# Shaping an antibody Fv against a Neisseria tetratricopeptide repeat protein

The target was a tetratricopeptide repeat protein from Neisseria, a fold built from stacked pairs of helices.

Target sequence, possibly a single domain: MKAPRYLGLMYLNGEGVAQNAQTAFAYFTQAAAAGDITGQYWLGYCYENGIGTAKDVTQAVQWYQKSAARGDHVSQPAINALNRLGVKAN

Starting antibody Fv: VH: EVQLVESGGGVVQPGRSLRLSCAASGFTFSSYSMHWVRQAPGKGPEWVAVIGREGILTHSADSVKGRFTISRDNSFNTLYLQMNSLGPEDTAVYYCARTKPSRGLRIFQASLDFWGQGTLVTVSS VL: QSVLTQPPSVSGAPGQRVTISCTGSSSNIGDDGYVHWYQQLPGRAPKLLIFDNNKRPSGVPDRFSGSKSGTSASLAITGLQTEDEAYYYCQSADSDTDFGVFGGGTKVTVL

The site was mostly helical. It included a basic patch at Lys2 and Arg5, a hydrophobic surface around Leu9, Leu12, Trp42 and Tyr45, a polar edge from Asn13 to Gln19, and a stretch from His73 to Pro77. Target residues carry no prefix, while H: and L: mark the antibody's heavy and light chains, each numbered sequentially.

All structures and binding effects here were computed, and none of these antibodies was made or assayed. Each trial mutated the best design so far, called the parent.

## 1. H:Glu54 and H:Lys100

Leucine in place of H:Glu54, with arginine in place of H:Lys100, was predicted to be helpful. Neither original residue had held a steady contact with the target. The new leucine, in CDR-H2, rested against Gln19, while the arginine in CDR-H3 remained unengaged. The added packing was a plausible cause, although the mutations were not tried separately. Both were carried forward.

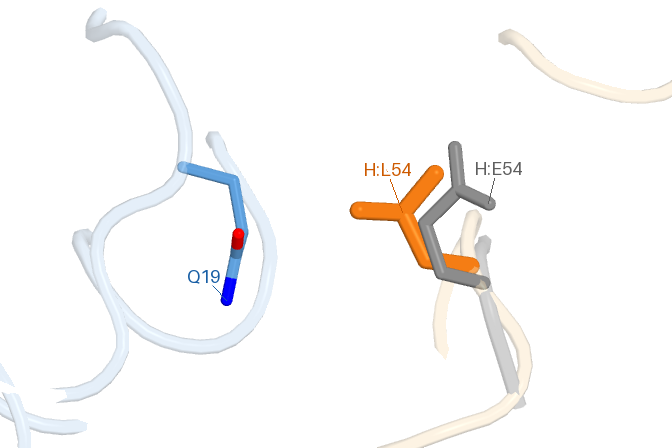
Leucine (new side chain, orange) in place of H:Glu54 (old side chain, gray), with target Gln19 (blue). Throughout, dashed lines are the polar contacts of just the one model drawn; the text follows the consensus of the predictions, so the two can differ.

## 2. H:Ile107, L:Asp96 and L:Phe99

A variant with alanine in place of H:Ile107, isoleucine in place of L:Asp96 and leucine in place of L:Phe99 was predicted to bind much worse. It could not be placed reliably on the target. In the parent, H:Ile107 and L:Phe99 made only glancing contacts, whereas L:Asp96 in CDR-L3 formed a salt bridge with Lys2. Isoleucine cannot supply that charge, which may have contributed.

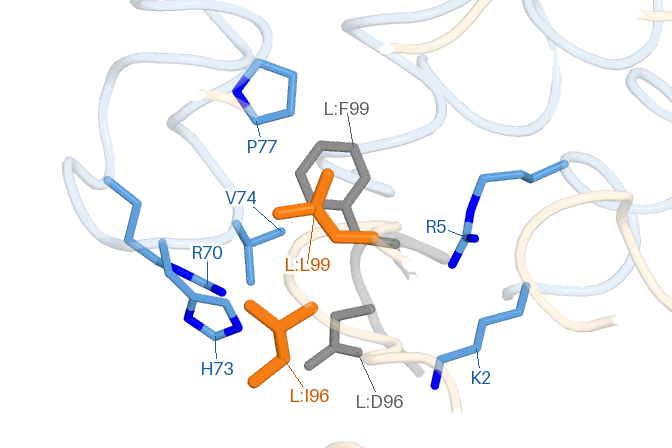
Isoleucine in place of L:Asp96 and leucine in place of L:Phe99, laid onto the parent's pose near target Lys2, Arg5, Val74 and Pro77.

## 3. H:Gly52 and L:Asp96

Serine in place of H:Gly52 and glutamate in place of L:Asp96 were together predicted to be very harmful. The serine packed against Asn13, which glycine had only grazed. The glutamate kept the backbone hydrogen bond to Thr38 and the contact with Val74 but lost the salt bridge to Lys2, as did L:Asp31. This suggested that pairing with Lys2 depended on side-chain length as well as charge.

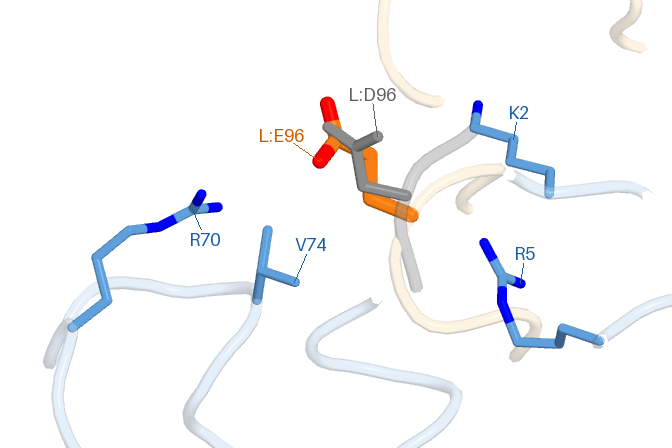
Glutamate in place of L:Asp96, with target Lys2, Arg5, Arg70 and Val74.

## 4. H:Thr99, H:Pro101 and L:Gly33

With histidine in place of H:Thr99, arginine in place of H:Pro101 and asparagine in place of L:Gly33, the Fv was predicted to bind better. Their own contacts did not explain why: the arginine only brushed Glu15, as proline had, and the others had no steady partner.

Elsewhere, H:Arg53 gained a hydrogen bond to the Asn13 backbone, H:Ile107 reached Met10 and L:Asp98 reached Leu9, while H:Leu57 released Leu9, L:Ser95 released Lys2 and L:Thr97 loosened from Val74. The loops may have settled differently. This variant became the parent.

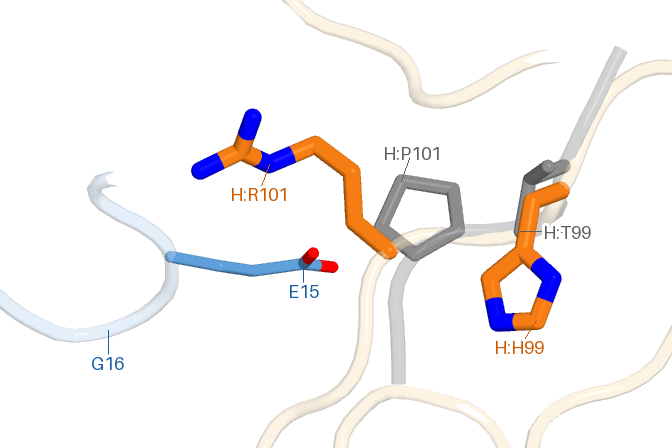
Arginine in place of H:Pro101 and histidine in place of H:Thr99, with target Glu15 and Gly16.

## 5. L:Ser95 and L:Thr97

Glutamine in place of L:Ser95, combined with tyrosine in place of L:Thr97, was predicted to make binding much worse. The tyrosine lay against His73 and Pro77, a closer contact than threonine had made, but the glutamine lost serine's backbone hydrogen bond to Arg5. The larger side chains may have displaced CDR-L3, since even a backbone bond depends on how the surrounding side chains fit.

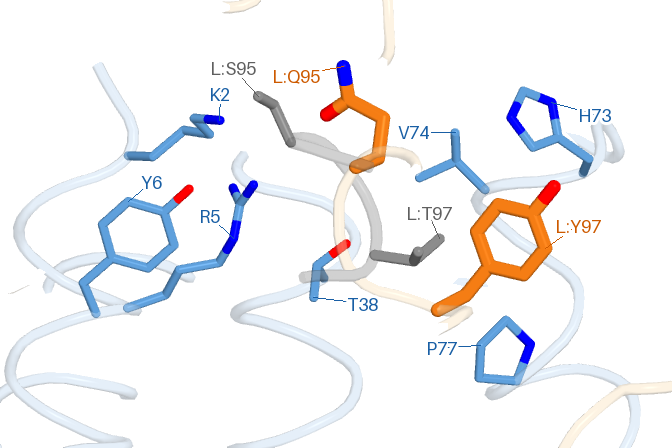
Tyrosine in place of L:Thr97 and glutamine in place of L:Ser95, with target Arg5, His73 and Pro77.

## 6. H:Leu57, H:Ile107 and L:Thr97

This trial put threonine in place of H:Leu57, tryptophan in place of H:Ile107 and methionine in place of L:Thr97, a set predicted to be very harmful. No dependable binding pose emerged. In the parent, H:Leu57 covered Leu12 and Trp42, H:Ile107 fitted among Leu9, Met10, Asn13 and Glu15, and L:Thr97 made only light contact. A small polar threonine probably covered the hydrophobic surface poorly, and tryptophan may have been too bulky.

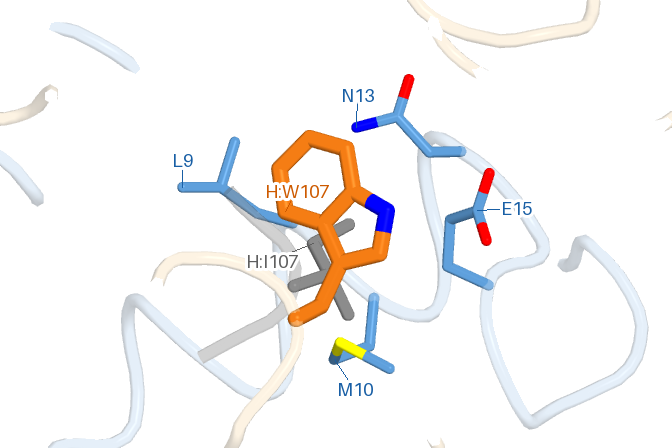
Tryptophan in place of H:Ile107, with target Leu9, Met10, Asn13 and Glu15.

## 7. H:Arg53, H:Arg101 and L:Asp31

Much worse binding was predicted for serine in place of both H:Arg53 and H:Arg101, with arginine in place of L:Asp31. H:Arg53's hydrogen bonds to Asn13 and Gly14 disappeared, and the charge reversal in CDR-L1 removed a salt bridge to Lys2. H:Ser101 and H:His99 formed new hydrogen bonds to Glu15, apparently too little to compensate.

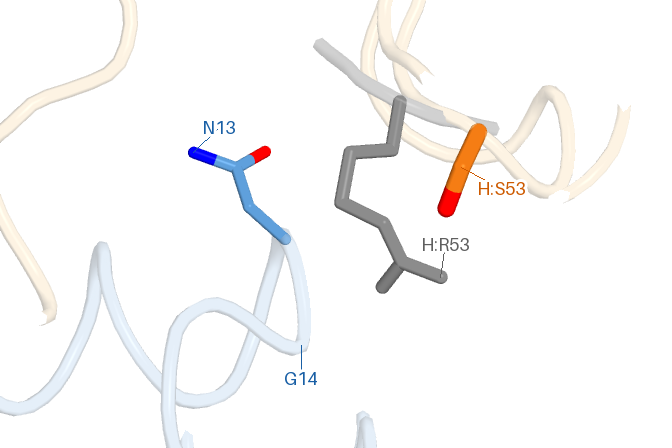
Serine in place of H:Arg53, with target Asn13 and Gly14.

## 8. H:Arg101, L:Ser95 and L:Thr97

Tyrosine in place of H:Arg101, glutamate in place of L:Ser95 and asparagine in place of L:Thr97 gave a variant predicted to bind much worse. Its position on the target was too uncertain to read contacts from. Of the replaced residues, only L:Ser95 had been firmly engaged, through its backbone hydrogen bond to Arg5. That bond may have been disturbed, but the cause remained unresolved.

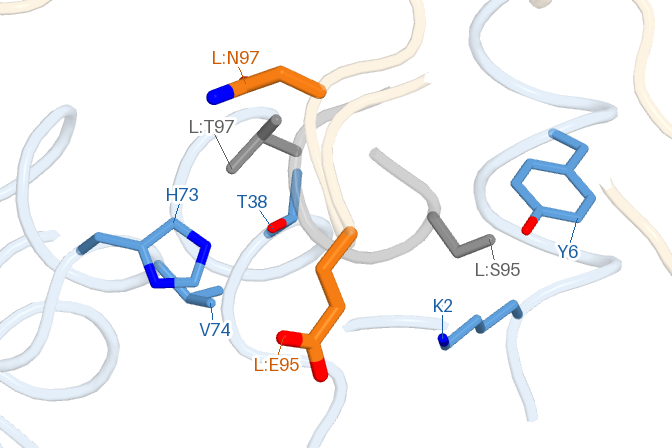
Glutamate in place of L:Ser95 and asparagine in place of L:Thr97, laid onto the parent's pose near target Lys2, Tyr6, His73 and Val74.

## 9. H:Ile56 and L:Asp98

Valine in place of H:Ile56, together with glutamine in place of L:Asp98, was predicted to be very harmful. The complex could not be modelled with confidence. H:Ile56 had packed against Leu12 and Ile51 and bonded through its backbone to Tyr45, while L:Asp98 had paired with Arg5 and touched Leu9. Valine shortened a hydrophobic side chain and glutamine removed a complementary charge, so either could have mattered.

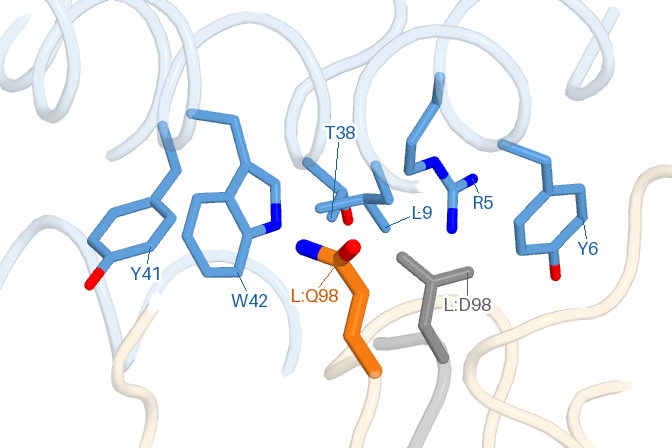
Glutamine in place of L:Asp98, with target Arg5, Tyr6, Leu9 and Trp42.

## 10. H:Gly52 and L:Ser95

With leucine in place of H:Gly52 and lysine in place of L:Ser95, the Fv was predicted to bind much worse. The leucine added packing against Leu12 and Asn13, and the lysine kept the backbone bond to Arg5. Despite further packing gains, H:His59 lost Tyr41, H:Ile107 lost Glu15 and L:Asp31 lost its salt bridge to Lys2. A side chain at H:52 may have shifted the Fv, here and in trial 3, and lysine brought positive charge toward an already basic patch.

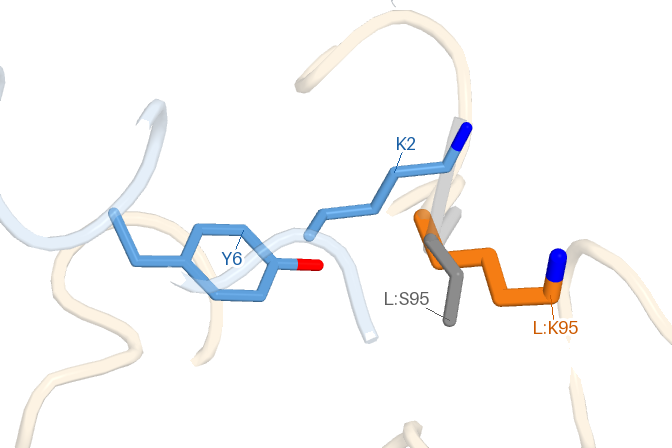
Lysine in place of L:Ser95, with target Lys2 and Tyr6.

## 11. H:Ser33 and H:Arg53

Lysine in place of both H:Ser33 and H:Arg53 was predicted to be very harmful. Each lysine formed a salt bridge with Glu15. However, the hydrogen bond from H:Ser33 in CDR-H1 to Asn13 was lost, as was the arginine's bond to the Asn13 backbone, although its other hydrogen bonds survived. Well-placed bonds around Asn13 seemed to be worth more than extra charge pairing.

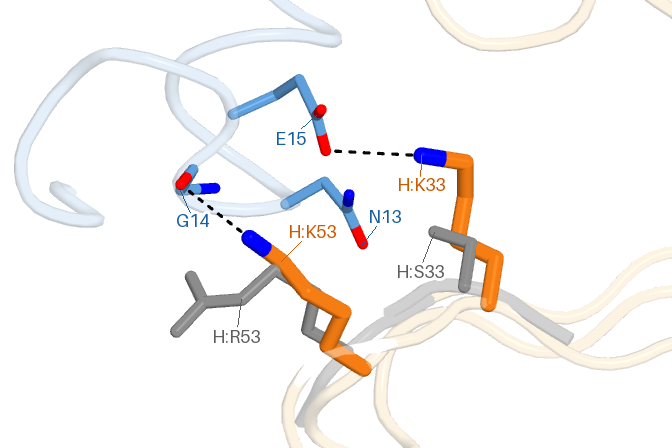
Lysine in place of H:Arg53 and H:Ser33, with target Asn13, Gly14 and Glu15.

## 12. H:Ile56, H:Gly104 and L:Asp96

Aspartate in place of H:Ile56, alanine in place of H:Gly104 and isoleucine in place of L:Asp96 were jointly predicted to make binding much worse. No trustworthy pose was found. The glycine had only skimmed Met10, but the other mutations looked chemically mismatched: one put a charge where isoleucine had met Leu12 and Ile51, and the other put a hydrocarbon where aspartate had paired with Lys2.

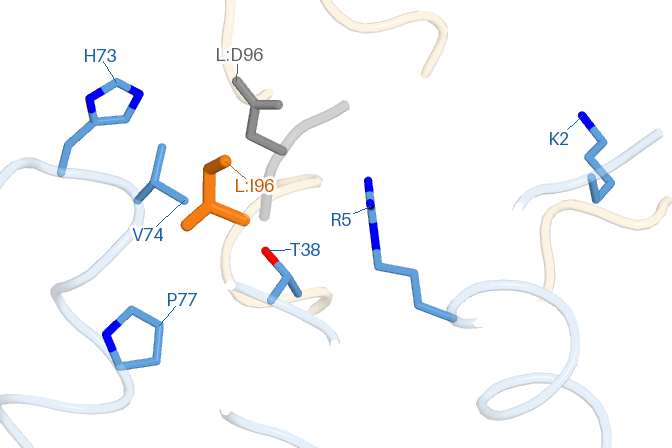
Isoleucine in place of L:Asp96, with target Lys2, Arg5, Thr38 and Val74.

## 13. H:Leu54 and H:Ser102

A variant with glycine in place of H:Leu54 and arginine in place of H:Ser102 was predicted to bind worse. Glycine gave up the packing against Gln19. The arginine, despite its complementary charge, hardly met Glu15 and lost serine's backbone hydrogen bond to it. H:Arg53 also released the Asn13 backbone, and H:Ile107 left Leu9. The result was consistent with a useful role for H:Leu54, without isolating it.

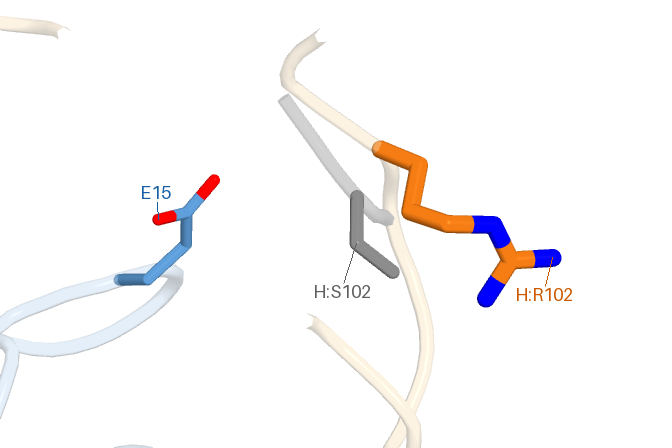
Arginine in place of H:Ser102, with target Glu15.

## 14. H:Gln109 and L:Gly100

Aspartate in place of H:Gln109, paired with methionine in place of L:Gly100, was predicted to be helpful. Neither position contacted the target steadily before or after, so the effect was probably indirect, perhaps through the shapes of CDR-H3 and CDR-L3. H:Phe108 now packed against Leu9 and Trp42, which L:Asp98 and L:Phe99 respectively vacated. H:Arg101 settled against Glu15, while H:Ser102 lost its backbone bond there. Both mutations were kept.

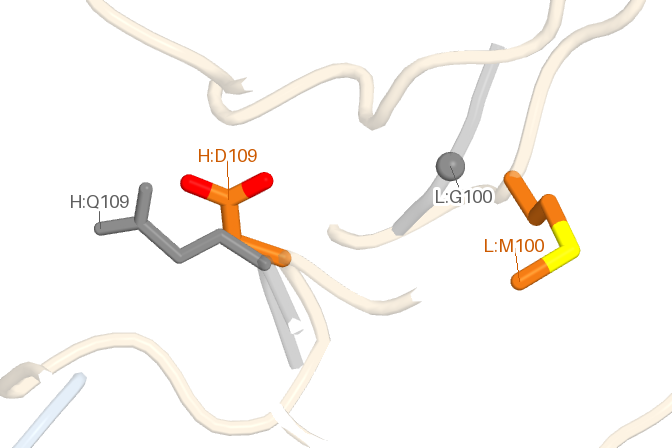
Aspartate in place of H:Gln109 and methionine in place of L:Gly100, with no target residue near enough to draw.

## 15. L:Thr97 and L:Phe99

Worse binding was predicted with leucine in place of L:Thr97 and glutamine in place of L:Phe99. In this parent the threonine already packed against His73, Val74 and Pro77, and leucine simply kept those partners. Glutamine lost phenylalanine's contacts with Gln76 and Pro77, and H:His59 also left Pro77. Reduced aromatic packing was a likely cost, which new contacts from H:Lys65 to Tyr41 and Asn80 apparently did not repay.

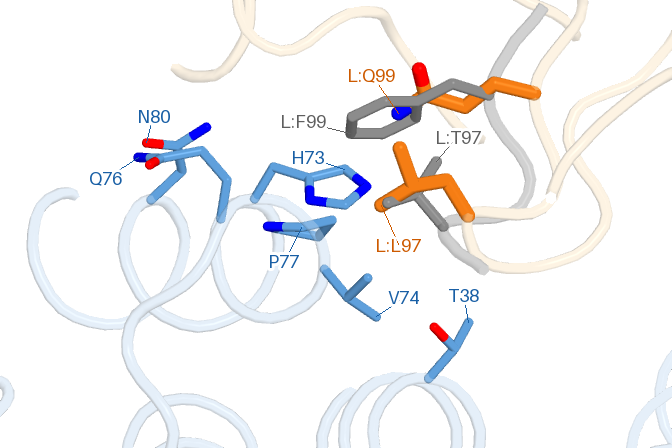
Leucine in place of L:Thr97 and glutamine in place of L:Phe99, with target His73, Val74, Gln76 and Pro77.

## 16. H:Leu54 and H:Ile107

Putting aspartate in place of H:Leu54 and alanine in place of H:Ile107 was predicted to be harmful. The aspartate only grazed Gln19, and alanine scarcely reached Leu9 and Glu15, where isoleucine had packed against these and Asn13. H:Ile56 also lost Leu12, and L:Phe99 lost Gln76. The mutated positions both gave up nonpolar surface, which probably loosened the fit.

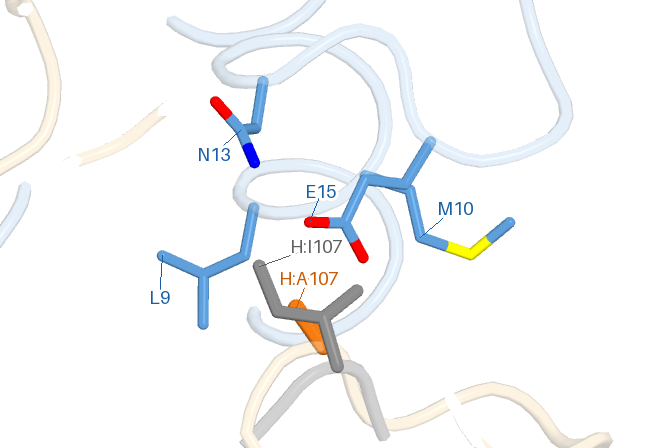
Alanine in place of H:Ile107, with target Leu9, Met10, Asn13 and Glu15.

## 17. H:Thr58, H:Ile107 and L:Thr97

With tryptophan in place of H:Thr58, valine in place of H:Ile107 and aspartate in place of L:Thr97, the Fv was predicted to bind much worse. Tryptophan lay against Tyr45 and kept the backbone bond to it, but lost threonine's side-chain hydrogen bond. Valine touched Leu9 and Met10 but no longer Asn13 or Glu15. Aspartate lost the close packing against His73, Val74 and Pro77, a partly nonpolar surface that may have disfavored its charge. Any of these losses could have contributed.

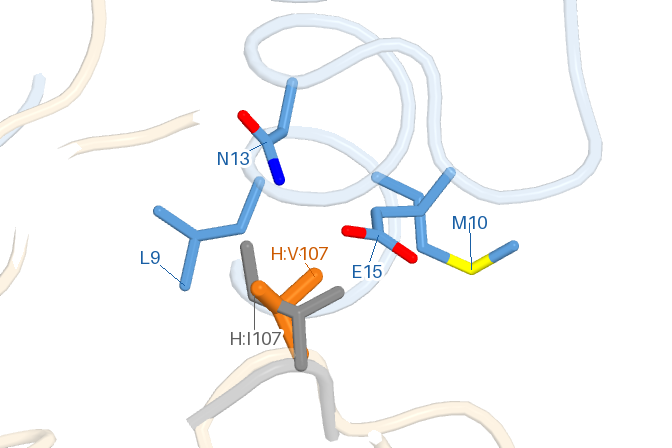
Valine in place of H:Ile107, with target Leu9, Met10, Asn13 and Glu15.

## The resulting design

The best design came from trial 14 and combined H:Leu54, H:His99, H:Arg100, H:Arg101, H:Asp109, L:Asn33 and L:Met100. It was predicted to bind much better than the starting Fv, and its interface was modelled with confidence.

Final sequence: VH: EVQLVESGGGVVQPGRSLRLSCAASGFTFSSYSMHWVRQAPGKGPEWVAVIGRLGILTHSADSVKGRFTISRDNSFNTLYLQMNSLGPEDTAVYYCARHRRSRGLRIFDASLDFWGQGTLVTVSS VL: QSVLTQPPSVSGAPGQRVTISCTGSSSNIGDDNYVHWYQQLPGRAPKLLIFDNNKRPSGVPDRFSGSKSGTSASLAITGLQTEDEAYYYCQSADSDTDFMVFGGGTKVTVL

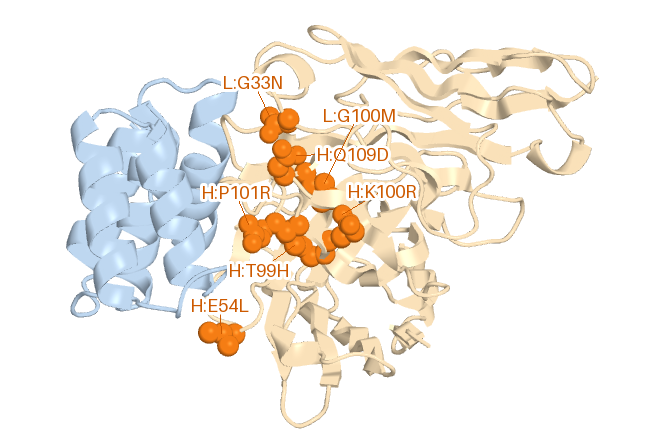
The whole final complex, with the target in pale blue, the Fv in pale orange and side chains that differ from the start as orange spheres.

## What this target wanted from a binder

Because mutations always came in groups, each preference remained an inference. At the basic patch, the predictions favored aspartates: L:Asp31 and L:Asp96 for Lys2, and L:Asp98 for Arg5, beside a small L:Ser95. Over the hydrophobic surface they favored the aliphatic H:Ile56, H:Leu57 and H:Ile107 and the aromatic H:Phe108. They favored hydrogen bonds from H:Ser33 and H:Arg53 around Asn13 and from H:Thr58 to Tyr45. Packing by H:Leu54 at Gln19, and by H:His59, L:Thr97 and L:Phe99 around Pro77, rounded out the interface.

The predictions disfavored variants that added a side chain at H:Gly52, resized H:Ile107, replaced the salt-bridging aspartates even with glutamate, or traded hydrogen bonds at Asn13 for charge pairs with Glu15. Every predicted gain came from mutating positions with little or no target contact, so the favored course was to preserve the established contacts and vary the residues around them.